Side-chain changes in a nanobody modelled against a Methanobacterium DUF2283 protein

The binder covers a patch of β-strands and adjoining loops on a DUF2283 domain-containing protein from Methanobacterium, where acidic side chains lie among aromatic and aliphatic ones. All structures and binding effects described here are inferred by computation, not observed in experiments.

Target sequence: MVVKEFEIKEHYDPIADSLYIRIIDDYEYLESIDLGENVILDFDKNHVPVALEIVDASRKLNVNPFSLKRIVEVTMQIRIKEETIKLHANLSVPVHNKQLKKPVDITAVNDVDIPQIQTNFATA

Starting nanobody (VHH): EVQLVESGGGQVETGGSLRLSCQASGSIFSRLNFAWFRQRPGKEREFVATIKHVRGSTTYGSSVKGRFTISRDNAKSTVYLQMNSLKPEDTAVYYCYASRFELQSWGQGTQVTVSS

Structure prediction before any mutation:
């Protein structure tokens, strides 16, 4: 299994209530896959996961938009195997003078011909 | 960069219908999330409807649900707002909004006036 590591940045749009996470490097977009649970995954032309969108993010994560604009740290792991795509992410947001970790865990069916890969992502 | 141009505004009588269009420039149209907002006289800008780029998921403000329909045509790079059963309280400047990642763009707005 190929393992890759990327630095990411996040951006929360409170108007659309969408949380975007992408690698900081330039990439050539190929396609998006809907993983369910309000999460969309973007791939580059080499079928490497490079970006993610959480739609209706404040409702999905049960975090107010004020805190989503102030995300401190994001880590994410995406593991693509023959039959499954697994996503695990943690978002650190400030709430009441503490950092709250909000997990996102998705297992989706890999019913497309995508090469097996594990990708680890972290904010700087 | 995306430029948004609204059209289709105008004057219409209560109970009438109007269709707004938002033409987007740029090759990334199919990857953008879109929304319509409006600003009624003396009020703050308020959410009207949104349509996501994946699956075309839509959400509506409570005051327009059942009367307004947002849609998109990726081939024409256009987002629409079909407004039916219009009421005087729908009188506002309507704004198209597009976003993806750091990209955020607003149109300049189109006036809708509903007369009794």
């Amino acid at each position: 299994m190929v393992v890759k590591e990327f630095e990411i940045k996040e951006h929360y749009d409170p108007i659309a209530d969408s949380l975007y996470i992408r690698i900081i490097d330039d990439y050539e977009y190929l396609e998006s896959i809907d993983l369910g649970e309000n999460v969309i995954l973007d791939f580059d032309k080499n079928h490497v996961p490079v970006a993610l969108e959480i739609v209706d993010a404040s409702r999905k994560l049960n975090v107010n938009p004020f805190s989503l604009k102030r995300i401190v740290e994001v880590t994410m792991q995406i593991r693509i195997k023959e039959e499954t795509i697994k996503l695990h992410a943690n978002l650190s947001v400030p709430v009441h003078n503490k950092q709250l970790k909000k997990p996102v865990d998705i297992t989706a069916v890999n019913d497309v011909d995508i090469p097996q890969i594990q990708t680890n992502f972290a904010t700087a | 960069e995306v430029q948004l141009v609204e059209s289709g505004g105008g004057q219409v009588e209560t109970g009438g219908s109007l269709r707004l269009s938002c033409q987007a420039s740029g090759s990334i149209f199919s990857r953008l999330n879109f929304a319509w907002f409006r600003q009624r006289p003396g009020k703050e800008r308020e959410f009207v409807a949104t349509i996501k780029h994946v699956r075309g998921s839509t959400t509506y403000g409570s005051s327009v649900k059942g009367r307004f329909t947002i849609s998109r045509d990726n081939a024409k790079s256009t987002v629409y707002l079909q407004m039916n059963s219009l009421k005087p309280e729908d009188t506002a400047v309507y704004y198209c909004y597009a976003s993806r990642f750091e990209l955020q763009s607003w149109g300049q707005g189109t006036q809708v006036t509903v007369s009794s």

Numbering runs sequentially along each chain, without an antibody scheme. Each mutant is made from and compared with the current lead, initially the starting nanobody. Changed positions always belong to the binder.

Mutant 1. The changes are N to D at position 33 (CDR1) and Y to K at position 97 (CDR3). N33 hydrogen-bonds to target Y20 and E53, while Y97 hydrogen-bonds to target D13 and rests against I15. Predicted binding is weaker, with no reliable placement on the target. Aspartate may be repelled by E53, and lysine lacks a ring to cover I15.

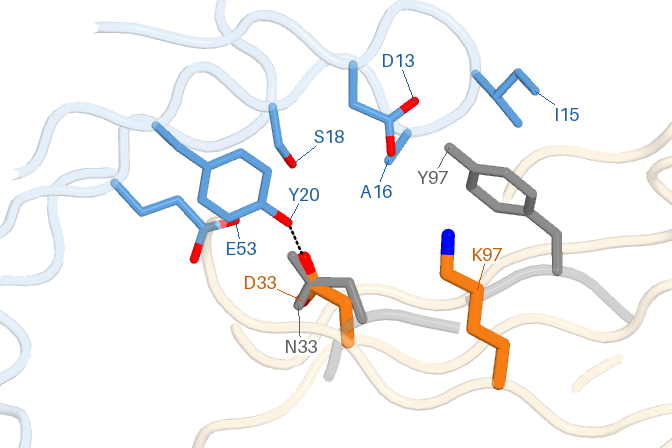
N to D at 33 and Y to K at 97 near target D13, I15, Y20 and E53, with old side chains gray, new ones orange and target residues blue. Only one of the repeated predictions is pictured each time, with dashes for its possible hydrogen bonds; a bond that most other predictions lack is treated as absent in the text.

Mutant 2. CDR3 receives Y to F at position 97, S to G at 99 and E to D at 102. Y97 and S99 both hydrogen-bond to target D13, S99 also to Y20, and E102 forms a salt bridge with target K9. The mutant underperforms in silico and its orientation is uncertain. Losing two hydroxyls or shortening the acid could each be responsible.

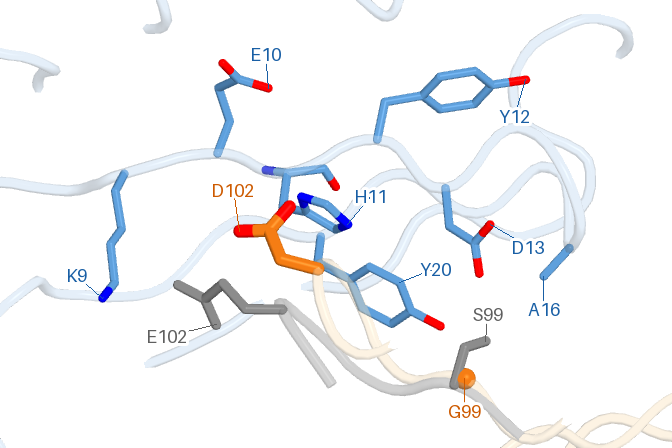
E to D at 102 and S to G at 99, overlaid on the earlier pose, near target K9, D13 and Y20.

Mutant 3. R to K at position 31 (CDR1) accompanies F to E at 101 (CDR3). R31 lies against target Y29; F101 contacts target Y20, R22 and A51, and its backbone hydrogen-bonds to H11. This pair is predicted to bind worse. No dependable pose emerges, though a carboxylate near the acidic target D42 is a plausible cost.

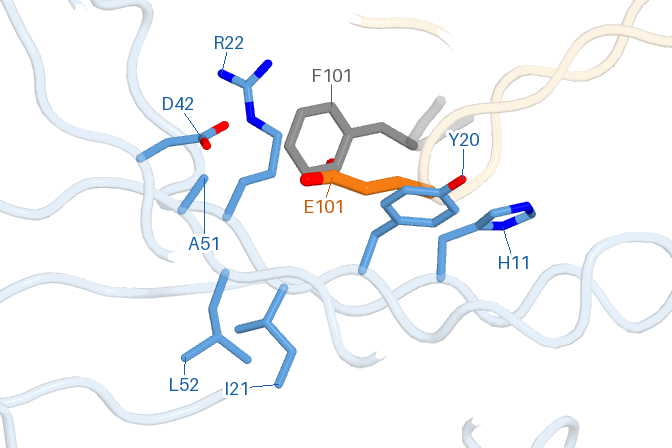
F to E at 101, overlaid on the earlier pose, near target Y20, R22, D42 and A51.

Mutant 4. N to A at position 33 replaces the partner of target Y20 and E53, and R to K at 55 (CDR2) alters a salt bridge to target D34. Predicted binding is weaker, and the complex is poorly defined. Alanine's side chain cannot hydrogen-bond, and lysine may grip a carboxylate less well than arginine.

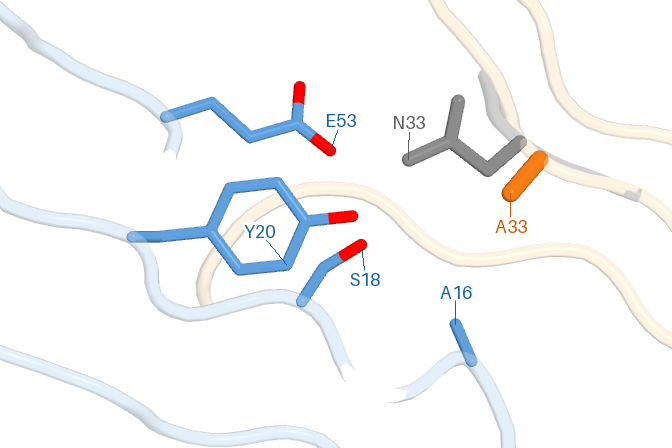
N to A at 33 near target Y20 and E53.

Mutant 5. The sole change is V to L at position 54 (CDR2), which sits against target D34 and I40. Predicted binding is essentially unchanged, so the current lead stays. Leucine additionally reaches target S32 and I33, and binder H53 now meets I40. The site apparently tolerates extra bulk without rewarding it.

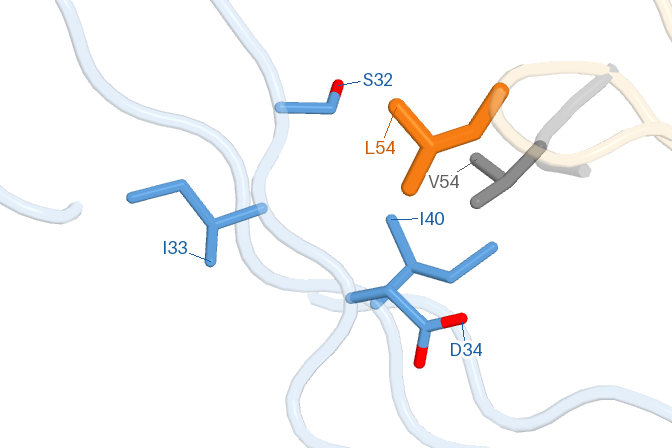
V to L at 54 near target S32, I33, D34 and I40.

Mutant 6. CDR1 takes R to L at position 31, beside target Y29, and N to R at 33, which hydrogen-bonds to target Y20 and E53. The result is predicted to bind worse and finds no convincing pose. Although arginine complements E53 in charge, it may be too long for asparagine's place.

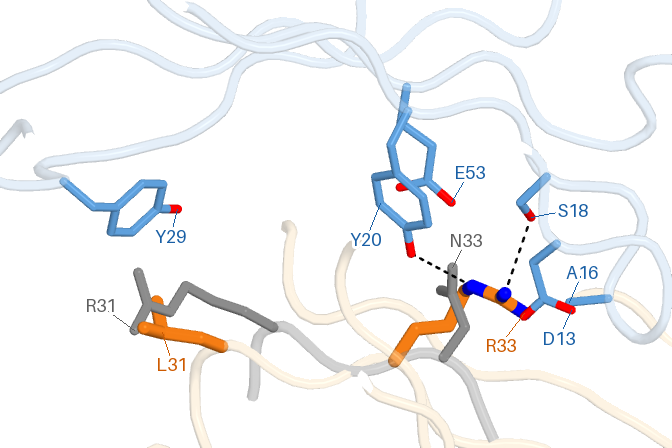
N to R at 33 and R to L at 31 near target Y20, Y29 and E53.

Mutant 7. Q to A at position 104 (CDR3) replaces a side chain that hydrogen-bonds to target H11. Predicted binding is stronger, and this becomes the current lead. Alanine makes no persistent contact, so the contacts do not explain the gain, but the hydrogen bond appears dispensable.

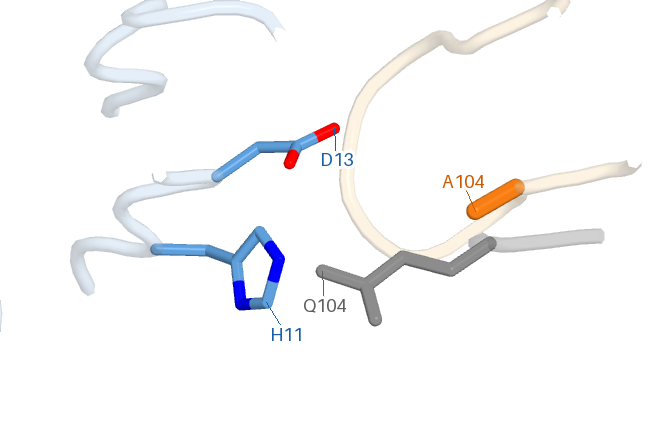
Q to A at 104 near target H11 and D13.

Mutant 8. Y to F at position 97 is paired with S to R at 99. In the current lead, Y97 engages target D13 and I15, and S99 hydrogen-bonds to target Y20. The mutant underperforms badly in silico, with no trustworthy placement. Phenylalanine cannot hydrogen-bond to D13, and arginine may fit poorly beside it.

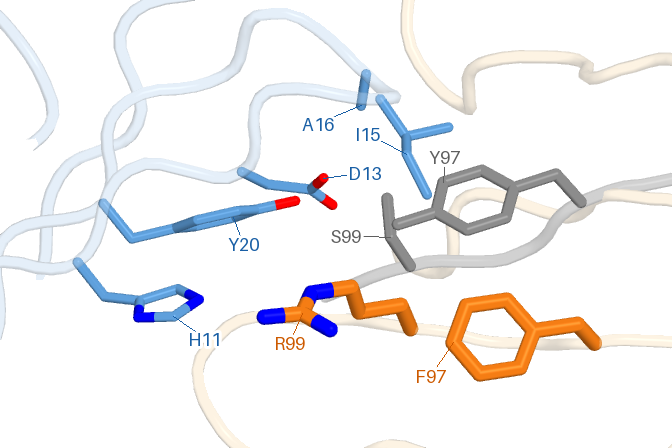
S to R at 99 and Y to F at 97 near target D13, I15 and Y20.

Mutant 9. The changes are S to R at position 57 (CDR2), which has no lasting target contact, and Y to G at 97, the partner of target D13 and I15. Predicted binding is much weaker and the pose is unresolved. Removing the whole tyrosine side chain is the likelier cause.

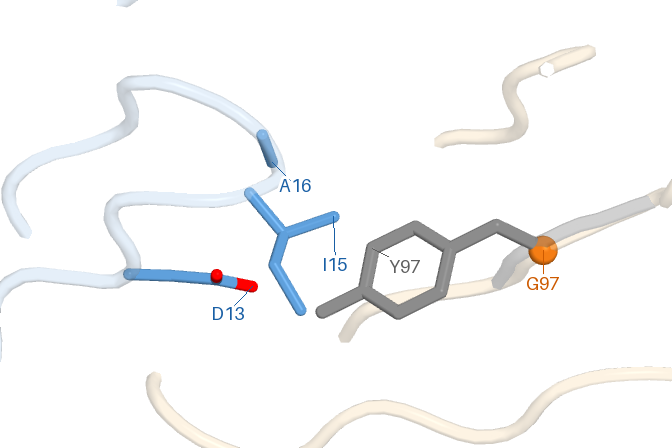
Y to G at 97, overlaid on the earlier pose, near target D13, I15 and A16.

Mutant 10. This combines K to R at position 52 (CDR2), S to E at 57 and F to G at 101. K52 leans on target V55, S57 has no regular partner, and F101 contacts target Y20, R22 and A51. The mutant is predicted to bind far better, and all three changes enter the current lead. R52 keeps the V55 contact, E57 sits near the like-charged target D34, and G101 only grazes target H11 and Y20. Binder R100 newly presses against target Y20 and E53, perhaps using room freed by the ring, although no change can be credited alone.

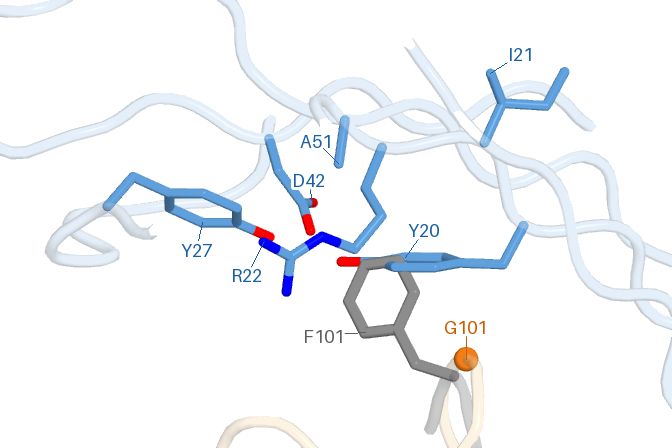
F to G at 101 near target Y20, R22, D42 and A51.

Mutant 11. G to L at position 101 adds a side chain where glycine skims target H11 and Y20. Predicted binding is weaker. Leucine contacts Y20, but binder R100 loses its packing against target Y20 and E53, and binder V54 parts from target D34. Bulk here seems to displace more useful contacts.

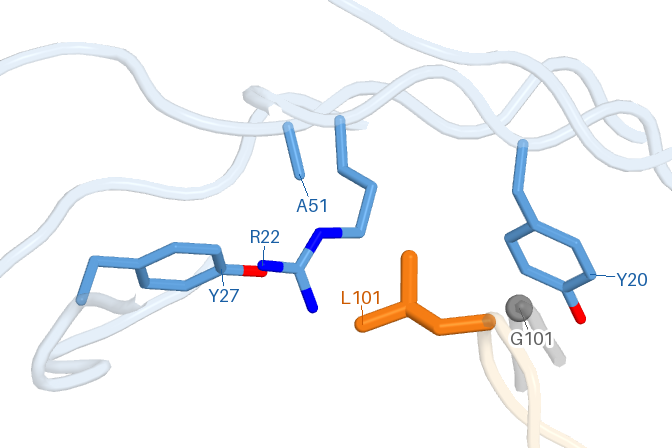
G to L at 101 near target Y20, R22, Y27 and A51.

Mutant 12. CDR3 receives S to Y at position 99, now only brushing target D13 and A16, and L to I at 103, which has no stable target contact. The pair outperforms the current lead in silico and replaces it. Y99 settles against target A16 and S18, while I103 remains unengaged. The ring's coverage of these small residues probably helps, though the changes are not tested separately.

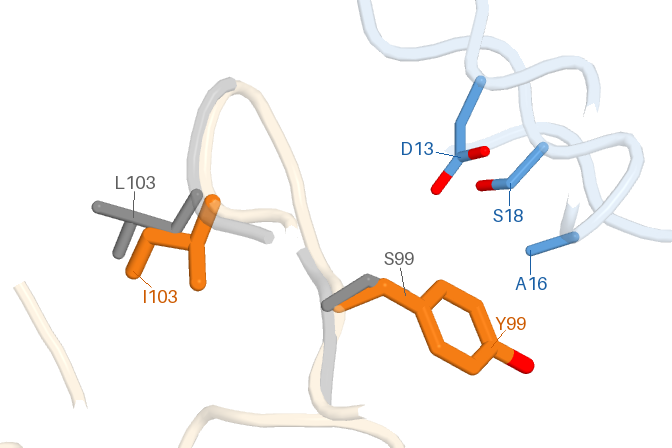
S to Y at 99 and L to I at 103 near target D13, A16 and S18.

Mutant 13. N to V at position 33 joins Y to K at 97. N33 hydrogen-bonds to target E53, and Y97 engages target D13 and I15. The mutant is predicted to bind much worse, without a credible pose. Valine offers E53 no donor, and lysine's charge may not make up for the missing ring.

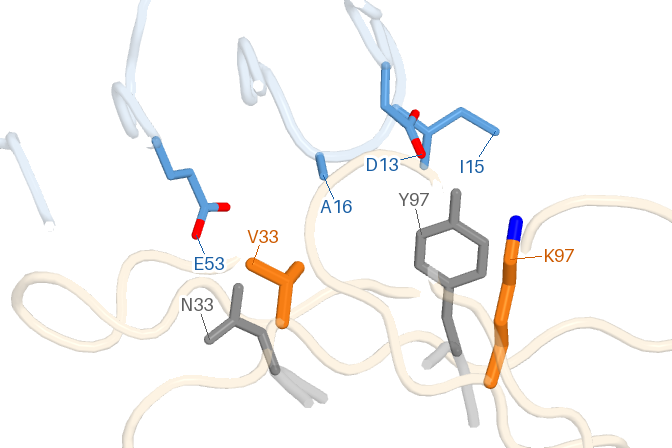
Y to K at 97 and N to V at 33 near target D13, I15 and E53.

Mutant 14. The changes are R to W at position 31, R to K at 55 and G to L at 101. The old residues respectively contact target Y29, pair with D34 and graze H11 and Y20. Predicted binding is far weaker. W31 retains Y29 and L101 meets target Y20 and R22, but K55 no longer holds D34. Binder R100 loses its packing and salt bridge with target E53, and binder E102 leaves target H11. Two broken salt bridges could explain why the drop exceeds that of L101 alone.

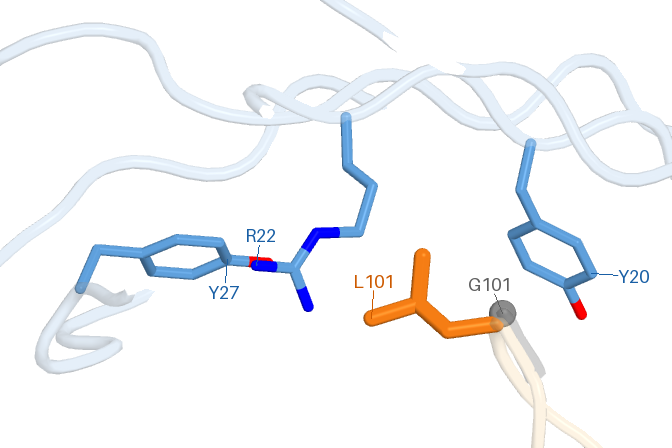
G to L at 101 near target Y20, R22 and Y27.

Mutant 15. F to V at position 34 (CDR1) alters a residue with no sustained target contact. The mutant performs about equally in silico and is not carried forward. Valine is likewise unengaged, suggesting that this position matters little to the interface.

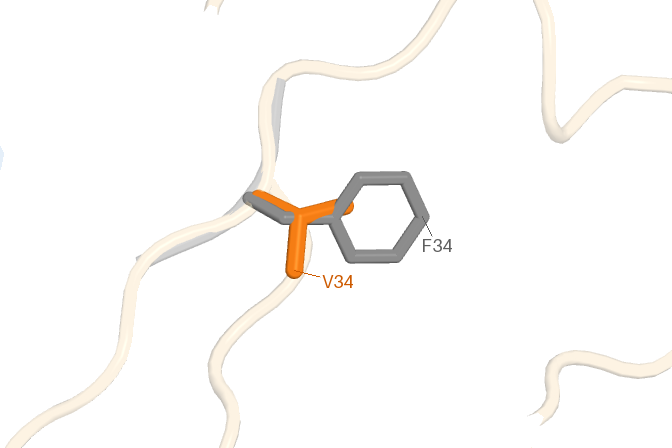
F to V at 34, with no target residue close enough to draw.

Mutant 16. Y to Q at position 97, the partner of target D13 and I15, comes with G to V at 101, lightly touching target H11 and Y20. Predicted binding is weaker. The nanobody adopts a different pose, with Q97 disengaged and V101 against target Y20 and E53. Either the missing ring or the added bulk could drive the shift.

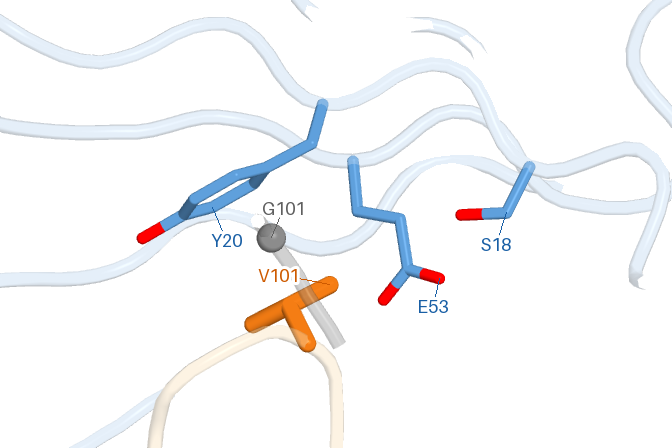
G to V at 101 near target S18, Y20 and E53.

Mutant 17. The changes are H to D at position 53 (CDR2), E to N at 57 and A to F at 104. H53 contacts and hydrogen-bonds to target S32, E57 lies near target D34, and A104 just reaches target D13. The mutant underperforms by a wide margin in silico. D53 only skims target Y29 and S32, F104 finds no partner, and N57 hydrogen-bonds to D34. Binder R52 gains a salt bridge to target E53 and binder V54 meets S32. However, the binder's R55 and E102 lose their salt bridges to target D34 and K9, and its R100 stops packing against E53. These losses probably outweigh the relief of charge repulsion at 57.

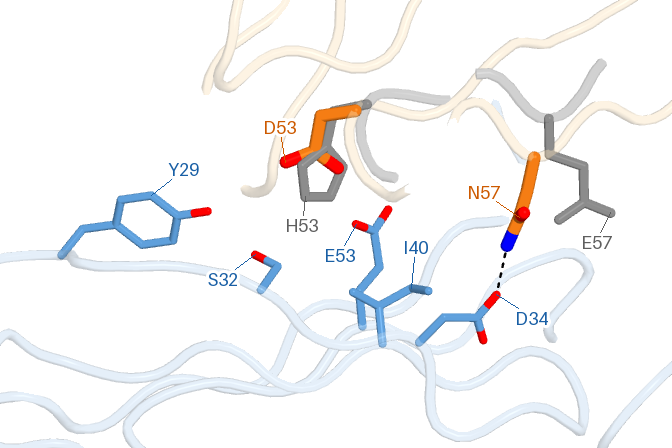
H to D at 53 and E to N at 57 near target Y29, S32, D34 and E53.

The best design overall is mutant 12, which carries R52, E57, Y99, G101, I103 and A104. It is predicted to bind far better than the starting nanobody, with a confidently modelled interface.

Final sequence: EVQLVESGGGQVETGGSLRLSCQASGSIFSRLNFAWFRQRPGKEREFVATIRHVRGETTYGSSVKGRFTISRDNAKSTVYLQMNSLKPEDTAVYYCYAYRGEIASWGQGTQVTVSS

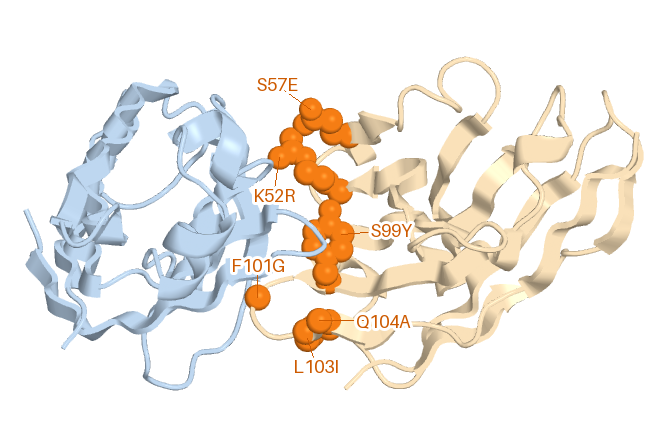
The final complex, with the target pale blue, the binder pale orange and side chains that differ from the start as orange spheres.

The predictions favor a binder that meets this target's charges with long, complementary side chains: arginine at 55 for target D34, arginine at 100 for target D42 and E53, and glutamate at 102 for target K9. They also favor tyrosine at 97, which hydrogen-bonds to target D13 and joins framework F37 and W106 around target I15, and asparagine at 33 for target E53. Every mutant altering 33 or 97 is predicted to bind worse, although each carries other changes too.

Around this core, the modelled interface has binder Y99 over target A16 and S18, binder R31, R52 and H53 against target Y29, V55 and S32 respectively, and valine or leucine at 54 against target I40. Small residues are favored at 101 and 104, with glycine at 101 apparently letting binder R100 reach the target. The predictions argue against adding bulk at 101, shortening the salt-bridging side chains, or gaining one local contact at the cost of several neighboring ones.